# Changing a minibinder against small nuclear ribonucleoprotein E

The target is small nuclear ribonucleoprotein E from jawed vertebrates.

Target sequence: MAYQGQSQKVQKVMVQPINLIFRYLQNRSRIQVWLYEQVNMRVEGCIIGFDEYMNLVLDDAEEIYSKTKSRKQLDRVMPKGDNITLLQSVSN

Starting binder sequence: PKSVVVLVRNPSGEIINLVVIAEGELTEERIERLRKIFFRALEENGITDEEVKERIFEMVVEVLRSQ

Modelled complex:
């Protein structure tokens, strides 16, 4: 299904998201992850692992705060799948 | 979990690929939290028109509820 607008078009790809995440893993993509519990920040990192429950392992991770755009360096983080709300590739 | 891949073209002509994931039941509380997060992701990617964001989000919720 796809939404058709004037200058902005929405296309829904019915492909399972797990295939996109697997491609991110293969390419060692840097991704941004928005979390349900923290609407004002996101975590960015290189995906190095995930499972069927979408628990992720991100390396060289950073916290990014939406208000200030500031970044806090982290090492490795493991966002839990039940807290992940939105994903986006930022290096691919 | 319920999920949808959203492809949307922003005003600069870029195709934005967002993966939306909803864990558990789609309660009104969870939908409102998802709306906030989704709107911020759209805005960061150049989609700021309120009516457009509303239309995209309605489609996202409809797809999630159909699963």
């Amino acid at each position: 299904m796809a939404y058709q607008g004037q200058s902005q078009k929405v296309q829904k790809v019915m492909v399972q998201p797990i295939n996109l995440i697997f491609r991110y893993l293969q390419n060692r993509s840097r991704i941004q992850v928005w979390l349900y519990e923290q609407v004002n920040m996101r975590v960015e990192g290189c995906i190095i692992g995930f499972d069927e429950y979408m628990n992720l392992v991100l390396d060289d991770a950073e916290e990014i705060y939406s208000k200030t755009k500031s970044r806090k360096q982290l090492d490795r983080v493991m966002p839990k799948g039940d807290n992940i709300t939105l994903l986006q590739s930022v290096s691919n | 979990p319920k999920s949808v891949v959203v492809l949307v073209r922003n005003p600069s002509g870029e195709i934005i690929n967002l993966v939306v994931i909803a864990e558990g039941e789609l309660t009104e509380e969870r939908i409102e939290r998802l709306r906030k997060i989704f709107f911020r992701a759209l805005e960061e990617n150049g989609i700021t028109d309120e009516e457009v964001k509303e239309r995209i989000f309605e489609m996202v919720v409809e797809v999630l509820r159909s699963q």

Every structure and every effect on binding described here is predicted by computation, not measured.

## 1. What do L18F and F38N do?

In the starting binder, the first baseline, L18 on strand 2 rests against target Q88, and F38 on helix 1 against target L86. Together the changes are expected to hurt, and neither is kept.

The mutant cannot be placed reliably on the target, so its contacts are unknown. Extra bulk at 18 or the loss of a hydrophobic ring at 38 could be responsible.

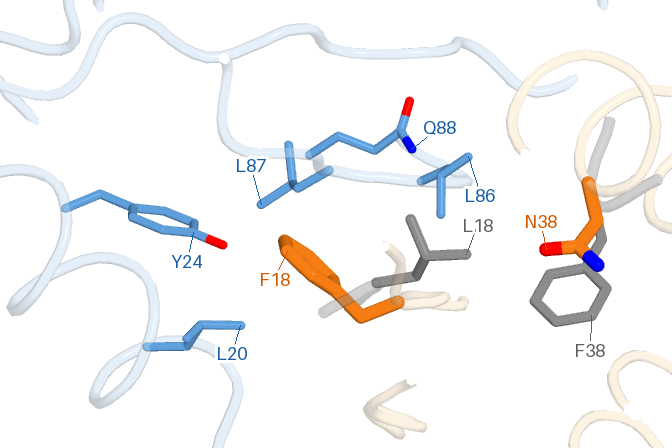
L18F and F38N near target L86, L87 and Q88, with old side chains in gray, new ones in orange and target residues in blue. Here and below, any dashes link polar atoms that lie close in one sampled model; some don't hold up in repeat predictions, and the text doesn't count them.

## 2. How does V6W fare?

Binder V6, on strand 1, only grazes target V10 and Q11. With tryptophan there, the design is predicted to bind far worse, so valine stays.

No trustworthy bound arrangement emerges. The large indole ring may simply not fit where a compact valine sat.

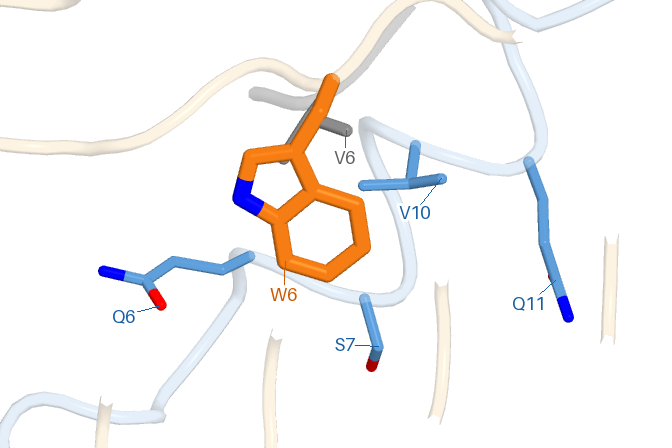
V6W with target Q6, S7, V10 and Q11.

## 3. What follows from S3V, V5E and V63A?

On the binder's strand 1, S3 lies against target P17, while V5 brushes target Q11, K12, V13 and V15. Binder V63, on helix 2, meets target K12. This mutant is predicted to bind far better and becomes the baseline.

Binder V3 makes a backbone hydrogen bond with target Q16 and nestles against Q16, I18 and I21. Binder E5 pairs its backbone with target M14 and hydrogen-bonds to Q16. Binder A63 just reaches target V13 and V15, and binder L18 gains contact with target L86. Better pairing along strand 1 is a plausible cause, though no single change can take the credit.

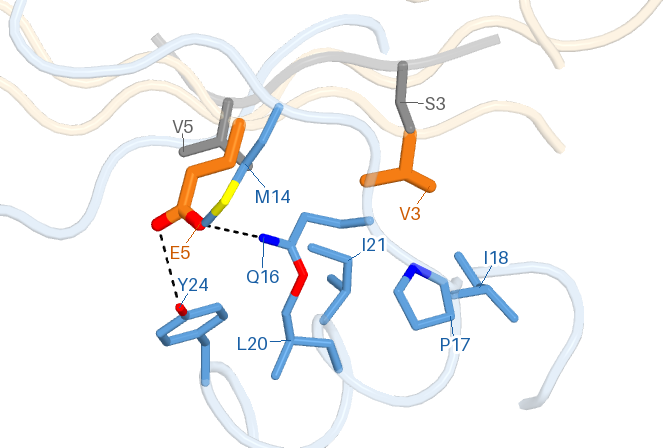
V5E and S3V with target M14, Q16, P17, I18 and I21.

## 4. What is the effect of V19A?

Binder V19, on strand 2, touches target I21 and shares a backbone hydrogen bond with target L87. Alanine is expected to hurt greatly, and the baseline stands.

The binder docks differently, with its A19 backbone bonded to target Q11. Alanine has the same backbone groups as valine, so the likelier problem is a side chain too small to support the original pairing.

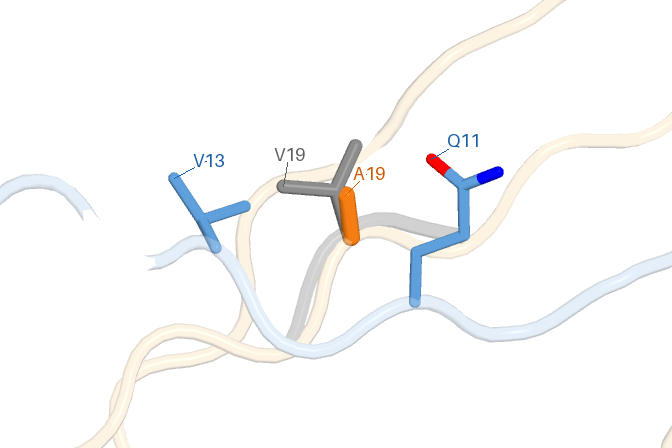
V19A with target Q11 and V13, the old binder laid onto the new pose.

## 5. What happens with V20I and I21K?

Both changes lie on strand 2. Binder V20 skims target T85 and L86, while binder I21 sits against target M54 and L87 and pairs its backbone with T85. Predicted binding is far worse, and both changes are dropped.

In a different pose, binder I20 meets target V10 and binder K21 bonds to the backbone of target K9. A charged lysine probably suits the hydrophobic M54 and L87 patch poorly, although V20I may contribute.

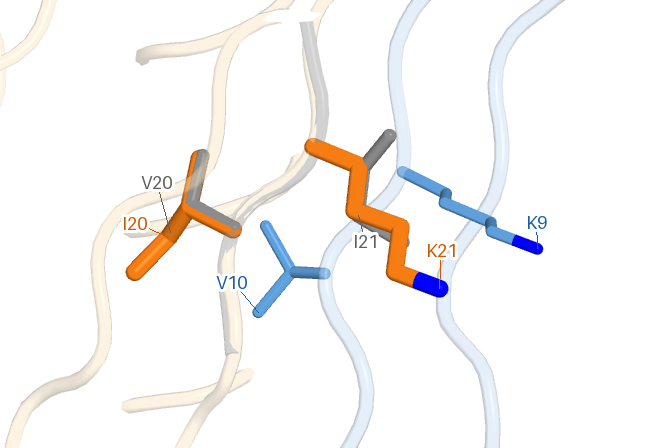
I21K and V20I with target K9 and V10, the old binder overlaid on the new pose.

## 6. How do V8A and R33K affect the design?

Binder V8, on strand 1, contacts target V10. Binder R33, on helix 1, lies along target Y36 and V39. The mutant is predicted to bind worse and is set aside.

The binder sits differently, with no consistent contact from its A8 and only a faint one between its K33 and target Q8. Alanine gives up hydrophobic surface, and lysine keeps the charge without arginine's flat guanidinium group. Either loss could matter.

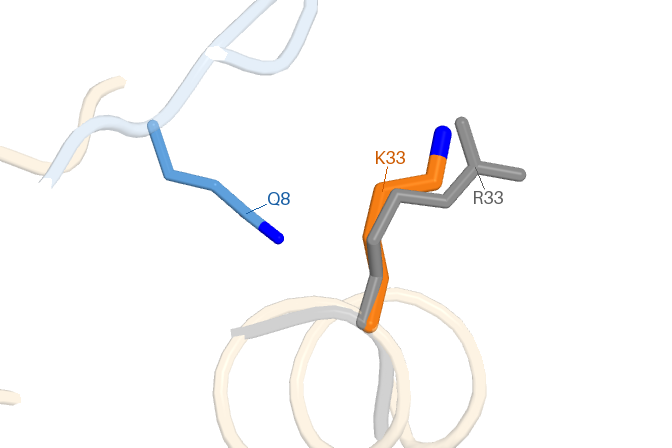
R33K with target Q8, the old binder superimposed on the new pose.

## 7. What does E23F do?

Binder E23, in the loop after strand 2, lies against target D82. Phenylalanine is expected to help, and it joins the baseline.

Binder F23 still touches target D82, and binder P1 gains contact with target M54. The likely benefit is that a negative charge no longer sits beside another, with a broad neutral ring supplying contact in its place.

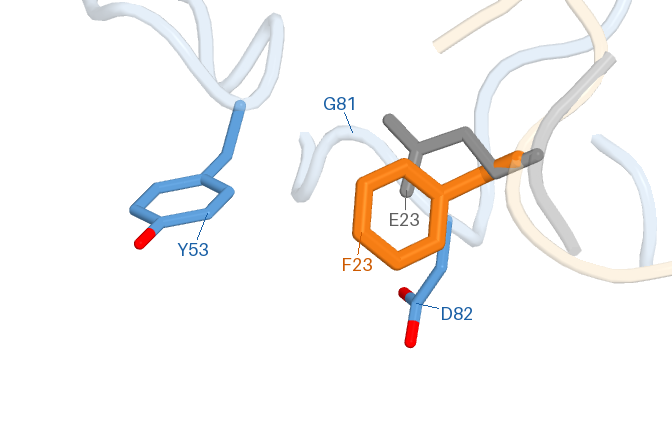
E23F with target Y53, G81 and D82.

## 8. What comes of I37P and N45H?

On helix 1, binder I37 fits among target W34, Y36, V39 and T85, and binder N45 hydrogen-bonds to target Q88. The pair is expected to hurt badly and is not carried forward.

Binder H45 keeps the bond to target Q88, but binder P37 retains only target T85, which binder L34 now also touches. Binder R30 loses its contact with target Y36, and binder R33 its hydrogen bond there. Proline is the likelier culprit because it disrupts helical hydrogen bonding, but this mutant does not isolate it.

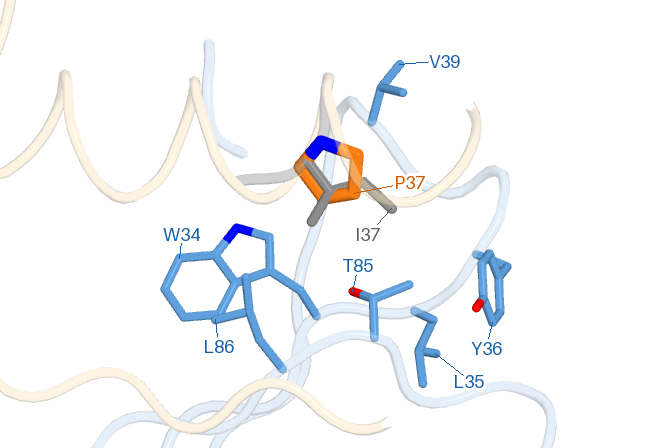
I37P with target W34, Y36, V39 and T85.

## 9. How does V19D compare with the baseline?

Binder V19 links strand 2 to target L87 through a backbone hydrogen bond. With aspartate, predicted binding is about the same, and the baseline keeps valine.

Binder D19 preserves that bond, touches target L20 and hydrogen-bonds to target Y24. The pose shifts, moving binder P1 and V3 onto target P17 and away from M54 and Q16, so gains and losses may cancel. Taken with V19A, this suggests that position 19 needs more side chain than alanine offers, but not necessarily a hydrophobic one.

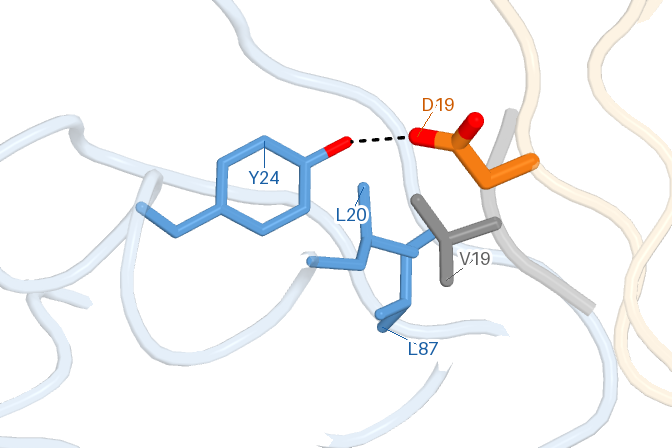
V19D with target L20, Y24 and L87.

## 10. What do F23E, I37R and A63V do together?

The binder's loop residue F23 meets target D82, its helix 1 residue I37 covers target W34, Y36, V39 and T85, and its helix 2 residue A63 grazes target V13 and V15. The mutant is predicted to bind far worse, leaving the baseline unchanged.

In a different docking arrangement, binder E23 lies along target Q6, S7 and Q8, binder R37 reaches target Q8 and V10, and binder V63 meets target W34 and Q88. Putting a charge on the hydrophobic patch at 37 may add to the cost of undoing E23F, but the individual effects cannot be separated.

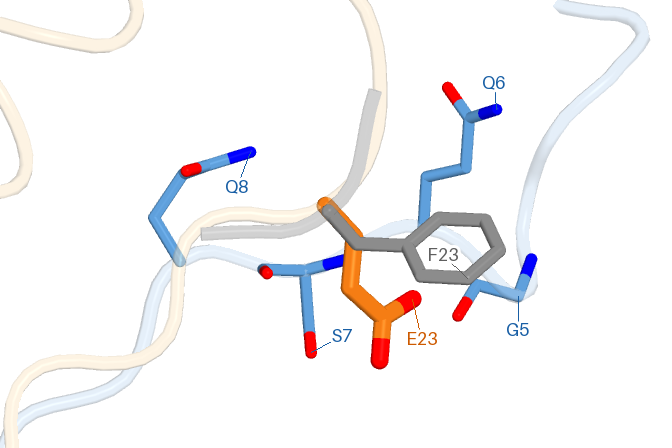
F23E with target Q6, S7 and Q8, the old binder laid over the new pose.

## 11. What happens with E44R?

Binder E44, on helix 1, forms a salt bridge with target R42 and a hydrogen bond with target S66. Reversing its charge is expected to hurt, so glutamate remains.

Binder R44 ends up against target R42, positive beside positive. The pose shifts, and binder V3 and E5 lose their backbone bonds to target Q16 and M14. Trading attraction for repulsion is the probable cause.

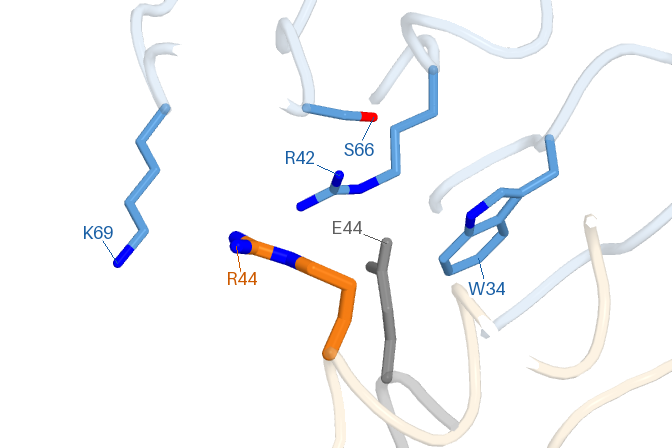
E44R with target W34, R42, S66 and K69.

## 12. How do L7V, R33I and F38Y fare?

Binder L7, on strand 1, pairs its backbone with target Q11 and K12 and leans on K12. On helix 1, binder R33 lies against target Y36 and bonds to its backbone, while binder F38 touches target L86. The combination is predicted to bind worse and is dropped.

Binder V7 keeps only the bond to target Q11. Binder I33 still touches target Y36, but its side chain cannot hydrogen-bond. Binder Y38 stays on target L86, while binder P1 leaves target M54. Several small losses may be adding up.

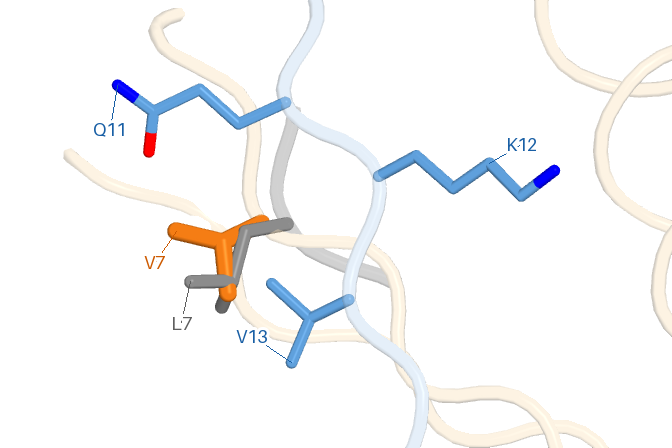
L7V with target Q11, K12 and V13.

## 13. What is the effect of N45L?

Binder N45, on helix 1, hydrogen-bonds to target Q88. Leucine is expected to hurt, and the baseline keeps asparagine.

Binder L45 hardly reaches target Q88. Binder E44 gains contact with target K69, but binder P1 and V3 lose target M54 and Q16. Leucine resembles asparagine in shape while lacking its amide, so the missing hydrogen bond is a reasonable explanation.

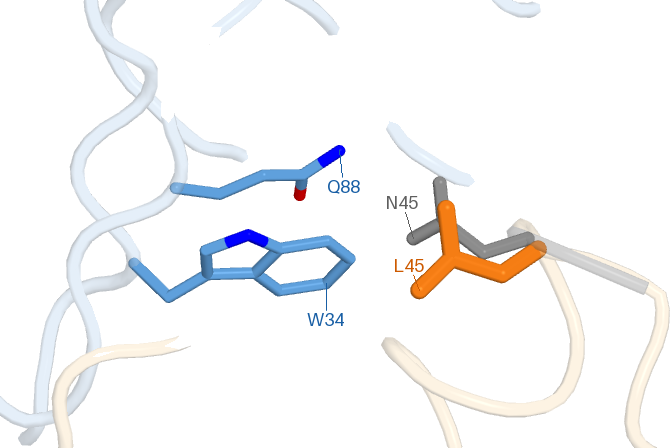
N45L with target W34 and Q88.

## 14. What does I47V do?

Binder I47, in the loop between the helices, makes only glancing contact with target Q8. The change is expected to make little difference and is not adopted.

Binder V47 touches target Q8 just as lightly. The removed carbon probably contributes little in this pose.

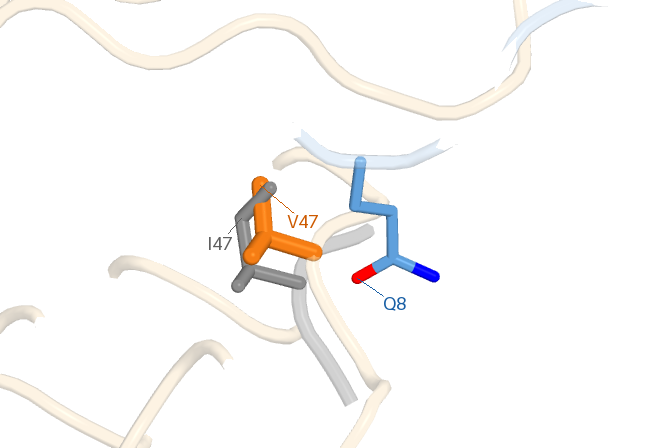
I47V with target Q8.

## 15. What follows from E5D and P11L?

Binder E5, on strand 1, pairs its backbone with target M14 and both touches and hydrogen-bonds to target Q16. Binder P11, in the loop between the strands, rests on target Q8. This mutant is predicted to bind better and becomes the baseline.

The pose shifts. Binder D5 now pairs with the backbone of target Q16, contacts I18, N19 and L20, and hydrogen-bonds to the backbones of the last two. Binder L11 spreads over target S7, Q8 and V10. Binder V3 trades target Q16 for M54, while binder P1 and V4 gain target Y53 and V15, respectively.

A short aspartate is well suited to accepting hydrogen bonds from exposed backbone amides where a helix begins, as near target L20. That may explain the gain, as may leucine's wider contact.

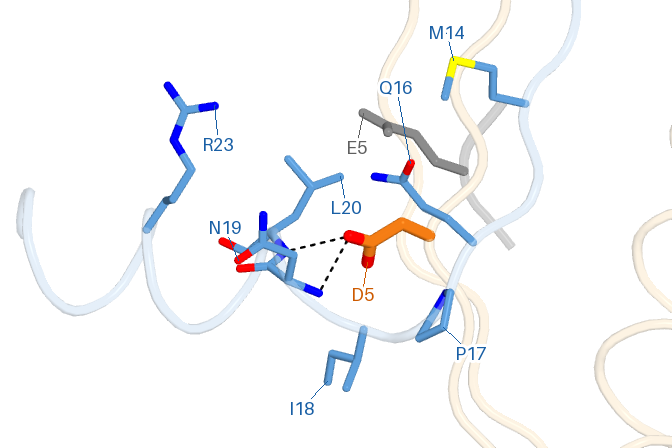
E5D with target M14, Q16, I18, N19 and L20.

## 16. What comes of D5V, V8I and L11P?

On strand 1, binder D5 bonds to the backbones of target Q16, N19 and L20, and binder V8 touches target V10 and V13. The binder's loop residue L11 covers target S7, Q8 and V10. These changes are expected to hurt greatly, and none is kept.

The pose shifts, with binder V5 pairing with target M14 and touching Q16 and I21. Binder I8 only skims target K9, V10 and Q11, and binder P11 has no lasting contact. Losing aspartate's hydrogen bonds and leucine's coverage probably matters, though V8I may share the blame.

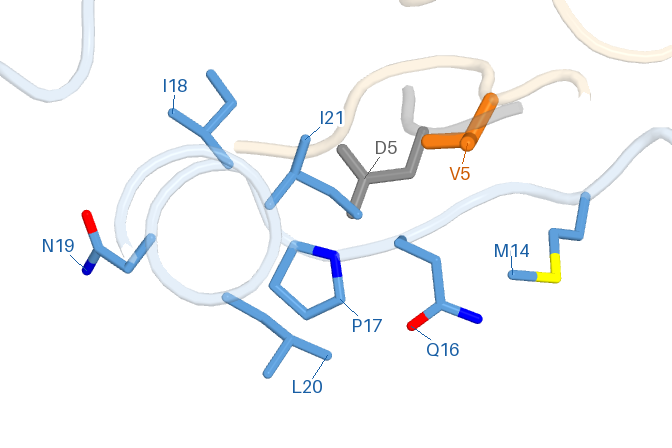
D5V with target M14, Q16, N19, L20 and I21.

## Which design ranks highest?

Mutant 15 is the best overall. It differs from the start by S3V, V5D, P11L, E23F and V63A, and is predicted to bind far better, with a confidently modelled interface.

Final binder sequence: PKVVDVLVRNLSGEIINLVVIAFGELTEERIERLRKIFFRALEENGITDEEVKERIFEMVVEALRSQ

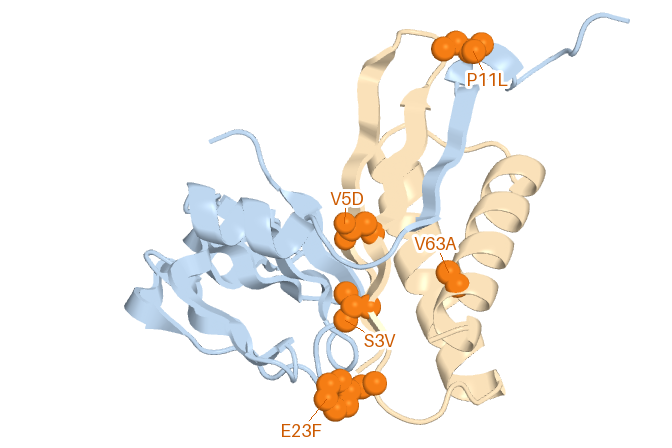
The whole final complex, with the target in pale blue, the binder in pale orange and side chains that differ from the start as orange spheres.

## What does this target want from a binder?

The predictions favor backbone pairing on both binder strands: positions 5, 7 and 9 along target Q11 to Q16, and positions 19 and 21 with target L87 and T85.

In and around strand 1, they favor valine at 3 against target I18 and M54, aspartate at 5 by the backbone of target N19 and L20, and valine at 8 and leucine at 11 over target V10. These preferences all come from combined changes. Further along, they favor something larger than alanine at 19, a hydrophobic residue at 21 against target M54, I84 and L87, and phenylalanine over glutamate at 23, beside target D82.

On helix 1, the favored binder places hydrophobic I37 and A41 against target W34. Polar partners flank them: binder R33 for the backbone of target Y36, binder E44 for target R42, and binder N45 for target Q88.

Single changes argue against tryptophan at 6, alanine at 19, arginine at 44 and leucine at 45. With less certainty about the individual cause, the predictions also disfavor lysine at 21 and proline or arginine at 37.